# Nanobody design against a Burkholderiales pilus formation protein

The target is a pilus formation protein N-terminal domain-containing protein from Burkholderiales.

Target sequence: MLAFGAPAGAQVGVRNFPSDALRATMVVVQPPEIRMDGRTMRLSPGARIFGTTNTVVLSASLVGQELTVNFVADGLGHAHQVWILTPAEAAEKRPRAGDQRNWRTSADGAN

Starting nanobody, numbered sequentially along the chain: QVQLQESGGGLVQPGGSLRLSCAASGTGFSYLLMGWYRQAPGKERELVASISSSGKTYYAESVEGRFTISRDNVKNTLYLQMNSLKPEDTAMYYCRDIIGGSWGQGTQVTVSS

Co-folded model of the target and the binder:
């Protein structure tokens, strides 16, 4: 029996992301204006950006940086939750917006 | 690049119902945030309803309680059930892959007495 437990969400440095989250390279242009894979997009009014330590990061502090993220859009298509990824998290394959196939399967690899 | 084709529009009396369909061709439909937009004459297109890949829905206030968006990921089809139609619902209705940006060609809905 361990003398104390690790905090939830701290194990191995890999967070769980919603199944509908998409991968992108994000650039914050001037909040709320961002780009995701070069497409103009907006942060929603209540958007949260989480850093690699899972703490909230101000979008203004990120202006001009190229960031590998997973994100979830709201029903209007604005980025509502954004996670700046660790290298371990970025290794997971995940669909990008505008992809003909949002992700590949083993069947796609056979081609 | 998903290709989208709407159907099911028509002329209906106030209080009536229509069901719009949007057939998607190509792959990846089940992963898309899909929406219905409408454009009345002289107005900009507006989002009417959306449905996420996980089934989470959004409705414009003007249609809440009257319209129901749904999807069938086996048939690659998006639906809009429109009940209690009003003359102000008259518009060209479009389906859209909201994040990817693709539009359908539109289907006309006309509500008049």
């Amino acid at each position: 029996m361990l003398a104390f437990g690790a905090p939830a969400g701290a194990q191995v440095g890999v967070r769980n992301f919603p199944s509908d989250a998409l991968r992108a390279t994000m650039v914050v242009v001037q909040p709320p204006e961002i780009r995701m894979d070069g497409r103009t997009m907006r942060l929603s009014p209540g958007a949260r950006i989480f850093g690699t330590t899972n703490t909230v990061v101000l979008s203004a502090s990120l202006v001009g940086q190229e960031l590998t993220v997973n994100f979830v859009a709201d029903g209007l298509g604005h980025a509502h939750q954004v996670w700046i990824l660790t290298p371990a998290e970025a290794a997971e394959k995940r669909p990008r917006a505008g992809d003909q196939r949002n992700w590949r399967t083993s069947a796609d690899g056979a081609n | 690049q998903v290709q989208l084709q709407e159907s099911g529009g028509g002329l209906v009396q106030p209080g009536g119902s229509l069901r719009l369909s949007c057939a998607a061709s190509g792959t990846g439909f089940s992963y898309l945030l899909m929406g219905w937009y409408r454009q009345a004459p002289g107005k900009e297109r507006e989002l009417v309803a959306s449905i996420s890949s996980s089934g989470k829905t959004y409705y414009a206030e003007s249609v809440e309680g009257r319209f129901t968006i749904s999807r069938d990921n086996v048939k690659n089809t998006l639906y809009l059930q429109m009940n209690s139609l009003k003359p102000e619902d008259t518009a060209m209705y479009y389906c859209r892959d909201i994040i990817g940006g693709s539009w359908g060609q539109g289907t006309q809905v006309t509500v008049s007495s």

All structures and binding outcomes here are computed predictions, not measurements.

## CDR3 and the surface around target Gly75

Trial 1 makes the change G100L in CDR3, where the backbone of binder Gly100 hydrogen-bonds to target Arg39. G100L is predicted to weaken binding relative to the starting design, the first incumbent. No reliable pose emerges. Leucine is bulkier and less flexible than glycine, and may fit poorly in this version of the binder.

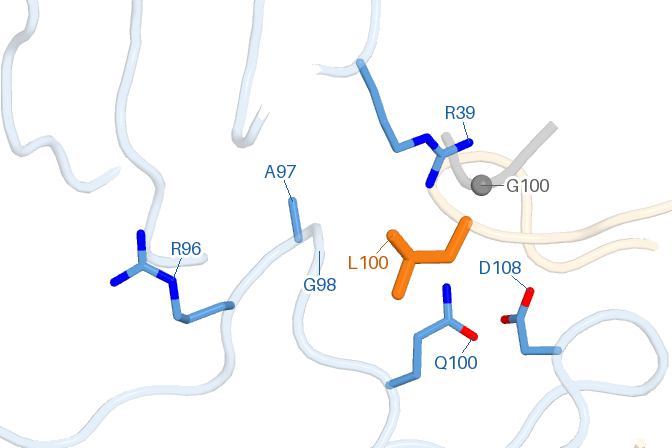
G100L (old side chain gray, new orange) with target Arg39, Arg96, Ala97 and Gly98 in blue. The close-ups each come from a single predicted structure, whose polar contacts are dashed; only those that persist from model to model count as bonds in the text.

Trial 2 pairs L33I in CDR1 with Y58F in CDR2. Binder Leu33 grazes target Ala73, Asp74 and Gly77, while binder Tyr58 rests on target Gly75 and Leu76. When both are applied, predicted binding weakens sharply. The binder's placement is uncertain, so the effect of isoleucine's branch near the backbone cannot be separated from that of the lost hydroxyl.

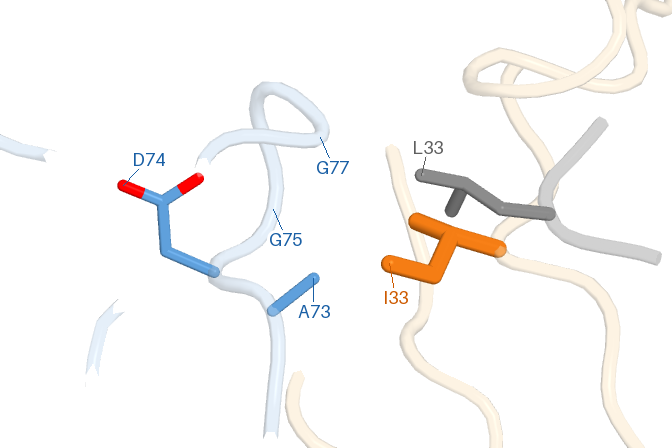
L33I beside target Ala73, Asp74, Gly75 and Gly77.

Trial 3 introduces I98E in CDR3, where binder Ile98 brushes target Gly75, Leu76 and Gly77. The variant is expected to bind far less tightly than the incumbent. It has no dependable pose, but a plausible cost is that glutamate must shed water beside a patch with no positive charge to compensate.

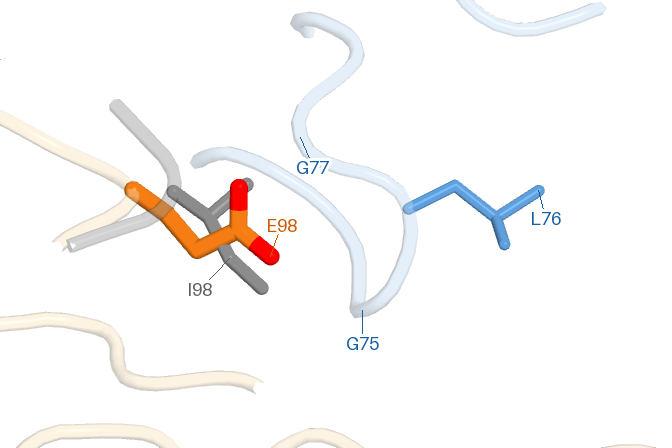
I98E overlaid on the incumbent's pose, with target Gly75, Leu76 and Gly77.

Trial 4 combines G28T in CDR1 with S50H in CDR2. Binder Gly28 has no lasting target contact, and binder Ser50 hydrogen-bonds to the backbone of target Gly75. Carrying both, the nanobody is predicted to be a much weaker binder. The complex is unresolved. Histidine may be too large for serine's place, though stiffening the loop at position 28 could also matter.

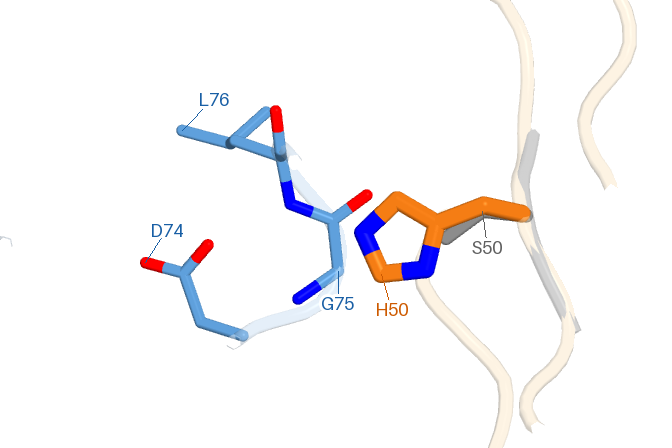
S50H overlaid on the incumbent's pose, with target Asp74, Gly75 and Leu76.

## Binder Tyr31 and the target's Pro95 loop

Trial 5 makes Y31F in CDR1, where binder Tyr31 lies against target Trp103. The change leaves predicted binding about as it is, and the starting design stays the incumbent. Phenylalanine keeps the Trp103 contact and also meets target Pro95, suggesting that the hydroxyl contributes little.

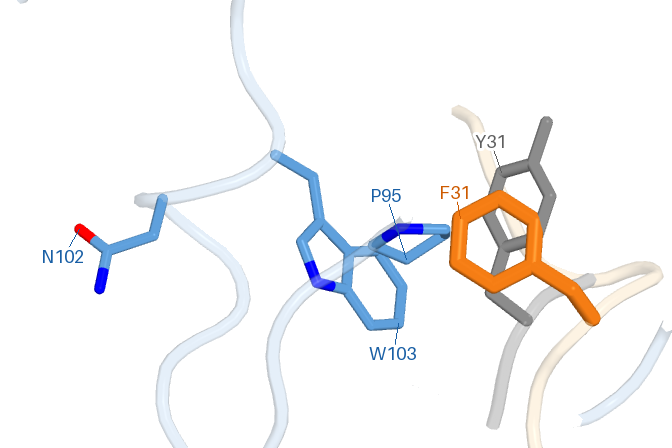
Y31F with target Pro95, Asn102 and Trp103.

Trial 6 joins Y31T to Y58F, altering the binder rings that meet target Trp103 and target Gly75 and Leu76, respectively. When both are applied, binding is expected to persist roughly unchanged, and neither is kept. Binder Thr31 contacts target Pro95, and binder Phe58 stays on target Leu76. Position 31 apparently needs no ring, and the tolerance of Y58F here points to L33I as the likelier problem in trial 2.

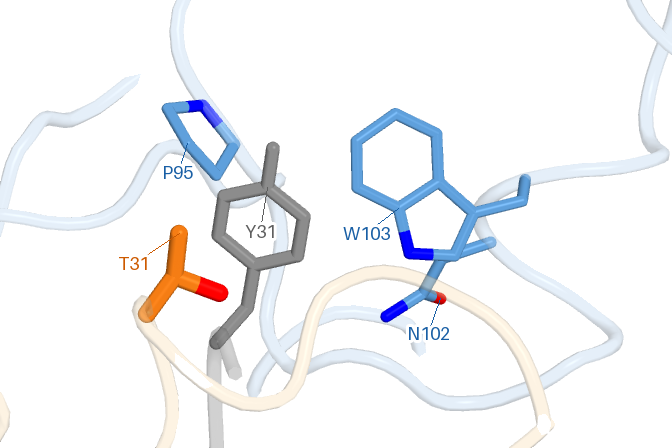
Y31T with target Pro95, Asn102 and Trp103.

## Target Asp20 and the strand face at Phe71

Trial 7 makes S53Q in CDR2 and I99L in CDR3. Binder Ser53 just reaches target Asp20, while binder Ile99 sits against target Met41, Gly77 and Ala97. The variant is predicted to bind more tightly and becomes the incumbent. Binder Gln53 now leans on target Asp20, and binder Leu99 meets target Phe71, Ala73 and Gly77. Glutamine's longer reach, leucine's fit to this nonpolar face, or both could be responsible.

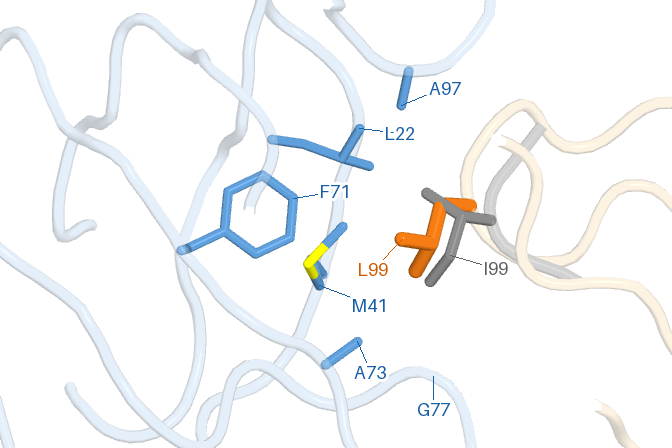
I99L among target Leu22, Met41, Phe71, Ala73, Gly77 and Ala97.

Trial 8 combines Y31F with S52N in CDR2. Binder Tyr31 now lies on target Pro95 and Arg104, and binder Ser52 skims target Asp20. Carrying both, the nanobody is expected to bind much as the incumbent does, and neither is retained. Binder Phe31 has no persistent contact, binder Asn52 still only skims Asp20, and binder Ser54 loses its hydrogen bond to that residue. The contacts do not explain why these losses cost so little.

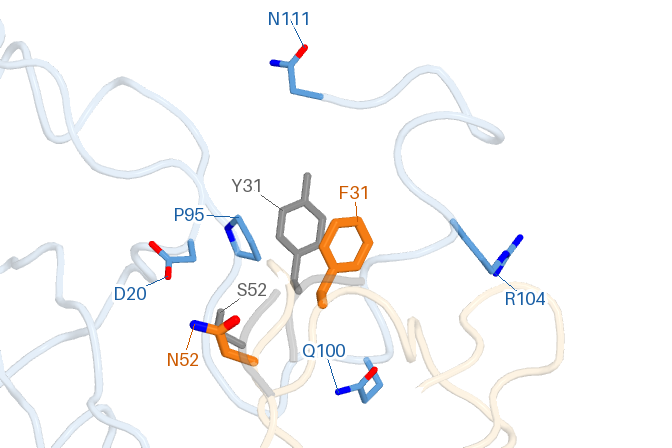
Y31F and S52N with target Asp20, Pro95, Gln100 and Arg104.

## Binder Thr27 and the contacts at target Gly75

Trial 9 makes T27S in CDR1 and I98T. Binder Thr27 lightly touches target Gln100, Arg101 and Asn102, as binder Ile98 does target Gly75 through Gly77. The pair greatly weakens predicted binding, and no trustworthy pose results. Together with trial 3, this suggests that position 98 prefers a nonpolar side chain, although T27S may share the blame.

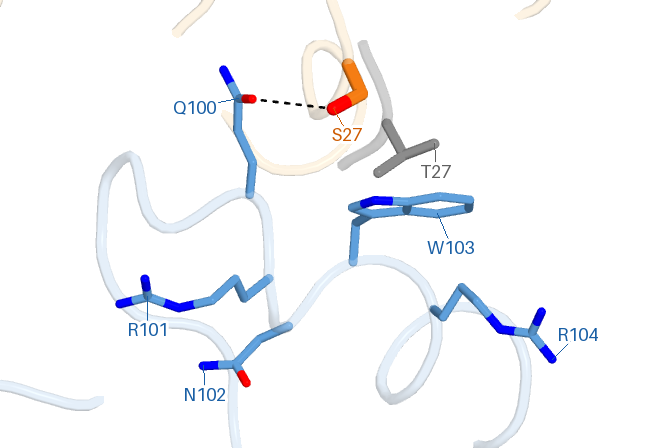
T27S beside target Gln100 through Arg104.

Trial 10 pairs T27N with S50A. Binder Thr27 borders the same target loop, and binder Ser50 hydrogen-bonds to the backbone of target Gly75. When both are applied, computed binding falls steeply. The placement is unclear, but alanine cannot supply serine's hydroxyl. That loss would fit trial 4 too, though neither trial isolates it.

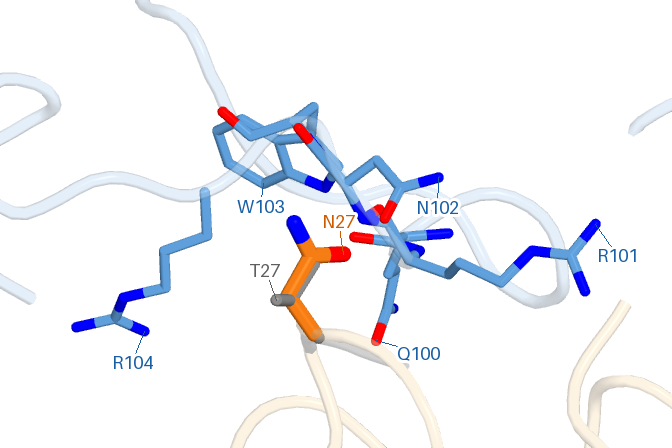
T27N overlaid on the incumbent's pose, with target Gln100 through Arg104.

## CDR3 beside target Arg39

Trial 11 combines L33I with G100A. Binder Leu33 grazes target Ala73, Asp74 and Gly77, and binder Gly100 now only brushes target Arg39, Ala97 and Gly98. The variant is expected to bind far less tightly than the incumbent, and cannot be placed with confidence. L33I again accompanies a large loss, hinting that leucine's shape matters, but alanine's added methyl may contribute.

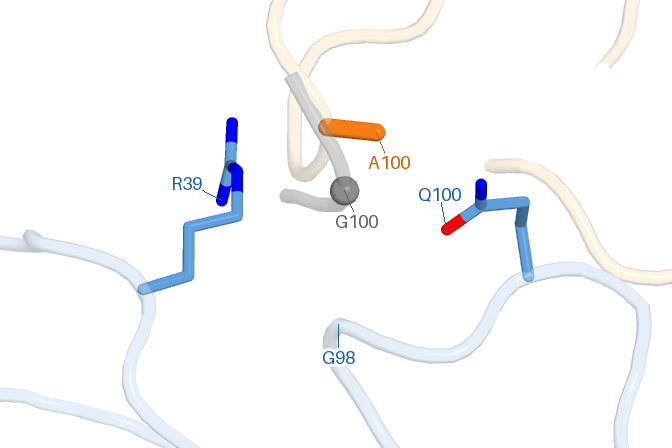
G100A with target Arg39, Gly98 and Gln100.

Trial 12 applies G100L alone, replacing that same lightly engaged glycine. Carrying it, the nanobody is predicted to be a weaker binder, so the trial 7 design stands. Binder Leu100 settles against target Arg39, Ala97 and Gly98, and binder Leu99 gains contact with target Ala97. The added packing does not explain the decline; backbone strain is one possibility.

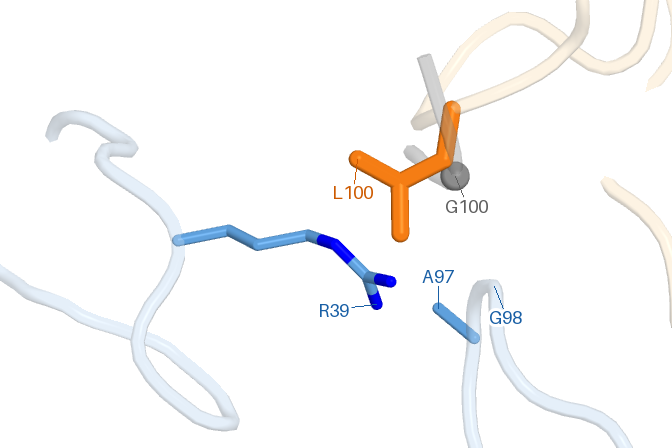
G100L with target Arg39, Ala97 and Gly98.

## CDR1, target Leu22 and the target's Arg101 loop

Trial 13 makes L32G in CDR1, where binder Leu32 has no consistent target contact. The change greatly strengthens predicted binding and joins the incumbent. The pose shifts, with binder Gly32 just reaching target Leu22 and binder Leu33 now pressing on target Gly75. Removing bulk or freeing the backbone probably lets the binder seat differently, so even a residue outside the contact surface can shape the fit.

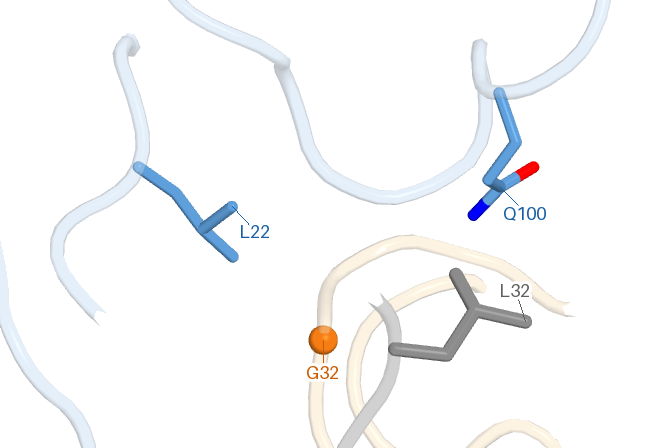
L32G with target Leu22 and Gln100.

Trial 14 pairs F29L in CDR1 with G100L. Binder Phe29 grazes target Gln100, and the backbone of binder Gly100 again hydrogen-bonds to target Arg39. When both are applied, binding is expected to strengthen, and both are carried forward. Binder Leu100 rests on target Arg39, Ala97 and Gly98. The backbones of binder Thr27, Leu29 and Ser30 now hydrogen-bond to target Arg101, and binder Thr27 takes over from Tyr31 against target Gln100.

The smaller residue at position 29 may let CDR1 lie along the target loop. Since G100L alone was unfavorable earlier, either F29L outweighs it or the shifted pose accommodates it; this trial cannot tell which.

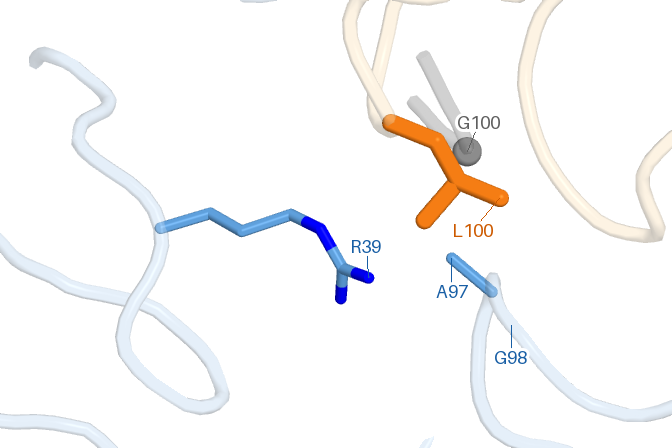
G100L beside target Arg39, Ala97 and Gly98.

Trial 15 combines Y31W with L33N. Binder Tyr31 lies against target Pro95, Asp99 and Arg101, and binder Leu33 against target Gly75. The variant is predicted to bind far less tightly than the incumbent, and yields no reliable complex. Polar asparagine probably substitutes poorly for leucine's nonpolar packing, and tryptophan may also crowd the loop.

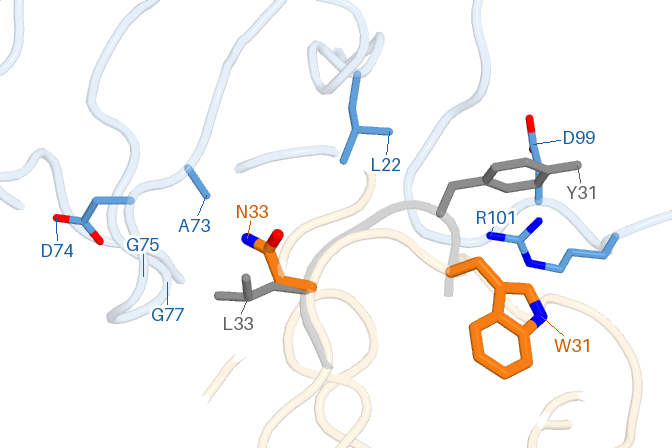
Y31W and L33N overlaid on the incumbent's pose, with target Leu22, Gly75, Asp99 and Arg101.

Trial 16 makes Y31F alone, with binder Tyr31 still on target Pro95, Asp99 and Arg101. Carrying it, the nanobody is expected to bind about as well as the incumbent, which stays. Phenylalanine keeps those contacts and adds target Gln100 and Trp103. Again the hydroxyl seems dispensable, and wider contact brings no evident benefit.

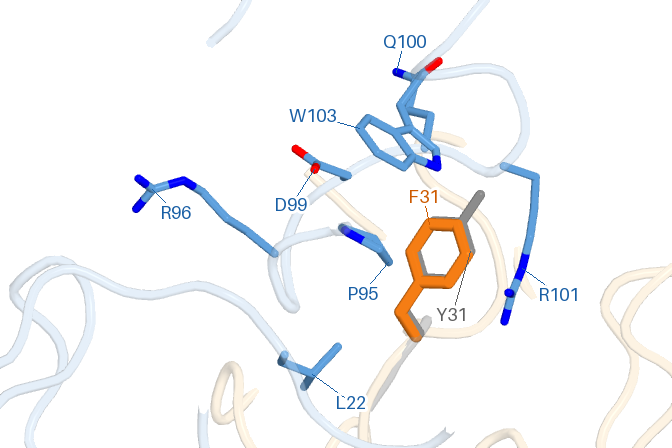
Y31F with target Pro95, Asp99, Gln100, Arg101 and Trp103.

Trial 17 introduces G32D, where binder Gly32 lightly touches target Leu22. The change sharply weakens predicted binding and is dropped. Binder Asp32 hydrogen-bonds to the backbone of target Gly98, but binder Thr27, Leu29 and Ser30 lose their backbone bonds to target Arg101. With both leucine and aspartate faring worse than glycine, this position probably needs room or flexibility.

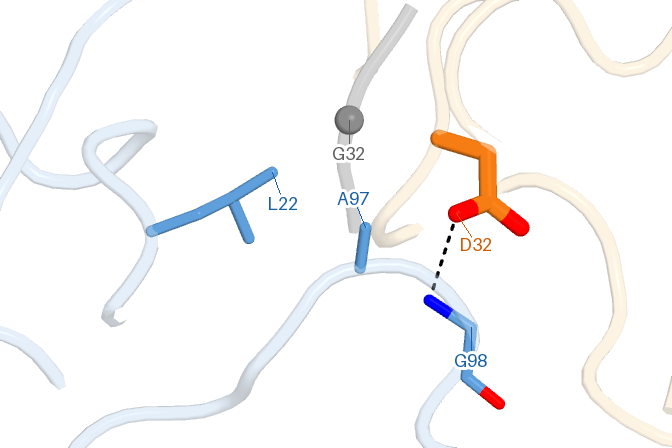
G32D with target Leu22, Ala97 and Gly98.

## The whole interface

The best design is that of trial 14, carrying F29L, L32G, S53Q, I99L and G100L. It is predicted to bind far better than the start, with a confidently modelled interface.

Final sequence: QVQLQESGGGLVQPGGSLRLSCAASGTGLSYGLMGWYRQAPGKERELVASISQSGKTYYAESVEGRFTISRDNVKNTLYLQMNSLKPEDTAMYYCRDILLGSWGQGTQVTVSS

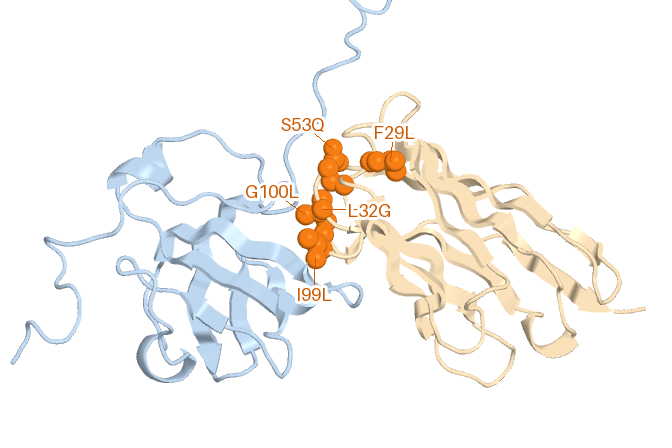
The final complex, with the target pale blue, the binder pale orange and side chains that differ from the start as orange spheres.

The predictions favor a CDR1 whose backbone can hydrogen-bond to target Arg101. Glycine at binder position 32 is the clearest single gain, while binder Leu29 and Leu100 are supported only as a pair. Binder position 31 is permissive, accepting phenylalanine and, in the starting design, threonine.

They also favor nonpolar packing, with binder Leu99 on target Met41, Phe71 and Ala73, and binder Leu33, framework Leu47 and Tyr58 around target Gly75 and Leu76. Polar CDR2 residues complete the modelled fit: binder Ser50 bonds to the backbone of target Gly75, binder Ser52 and Ser54 to target Asp20, and binder Gln53 to target Arg101.

In the binder, the predictions argue against leucine or aspartate at 32, glutamate at 98, and leucine at 100 without the CDR1 changes. Replacing Thr27, Leu33 or Ser50, or putting threonine at 98, also looks unfavorable, though that evidence comes only from paired changes.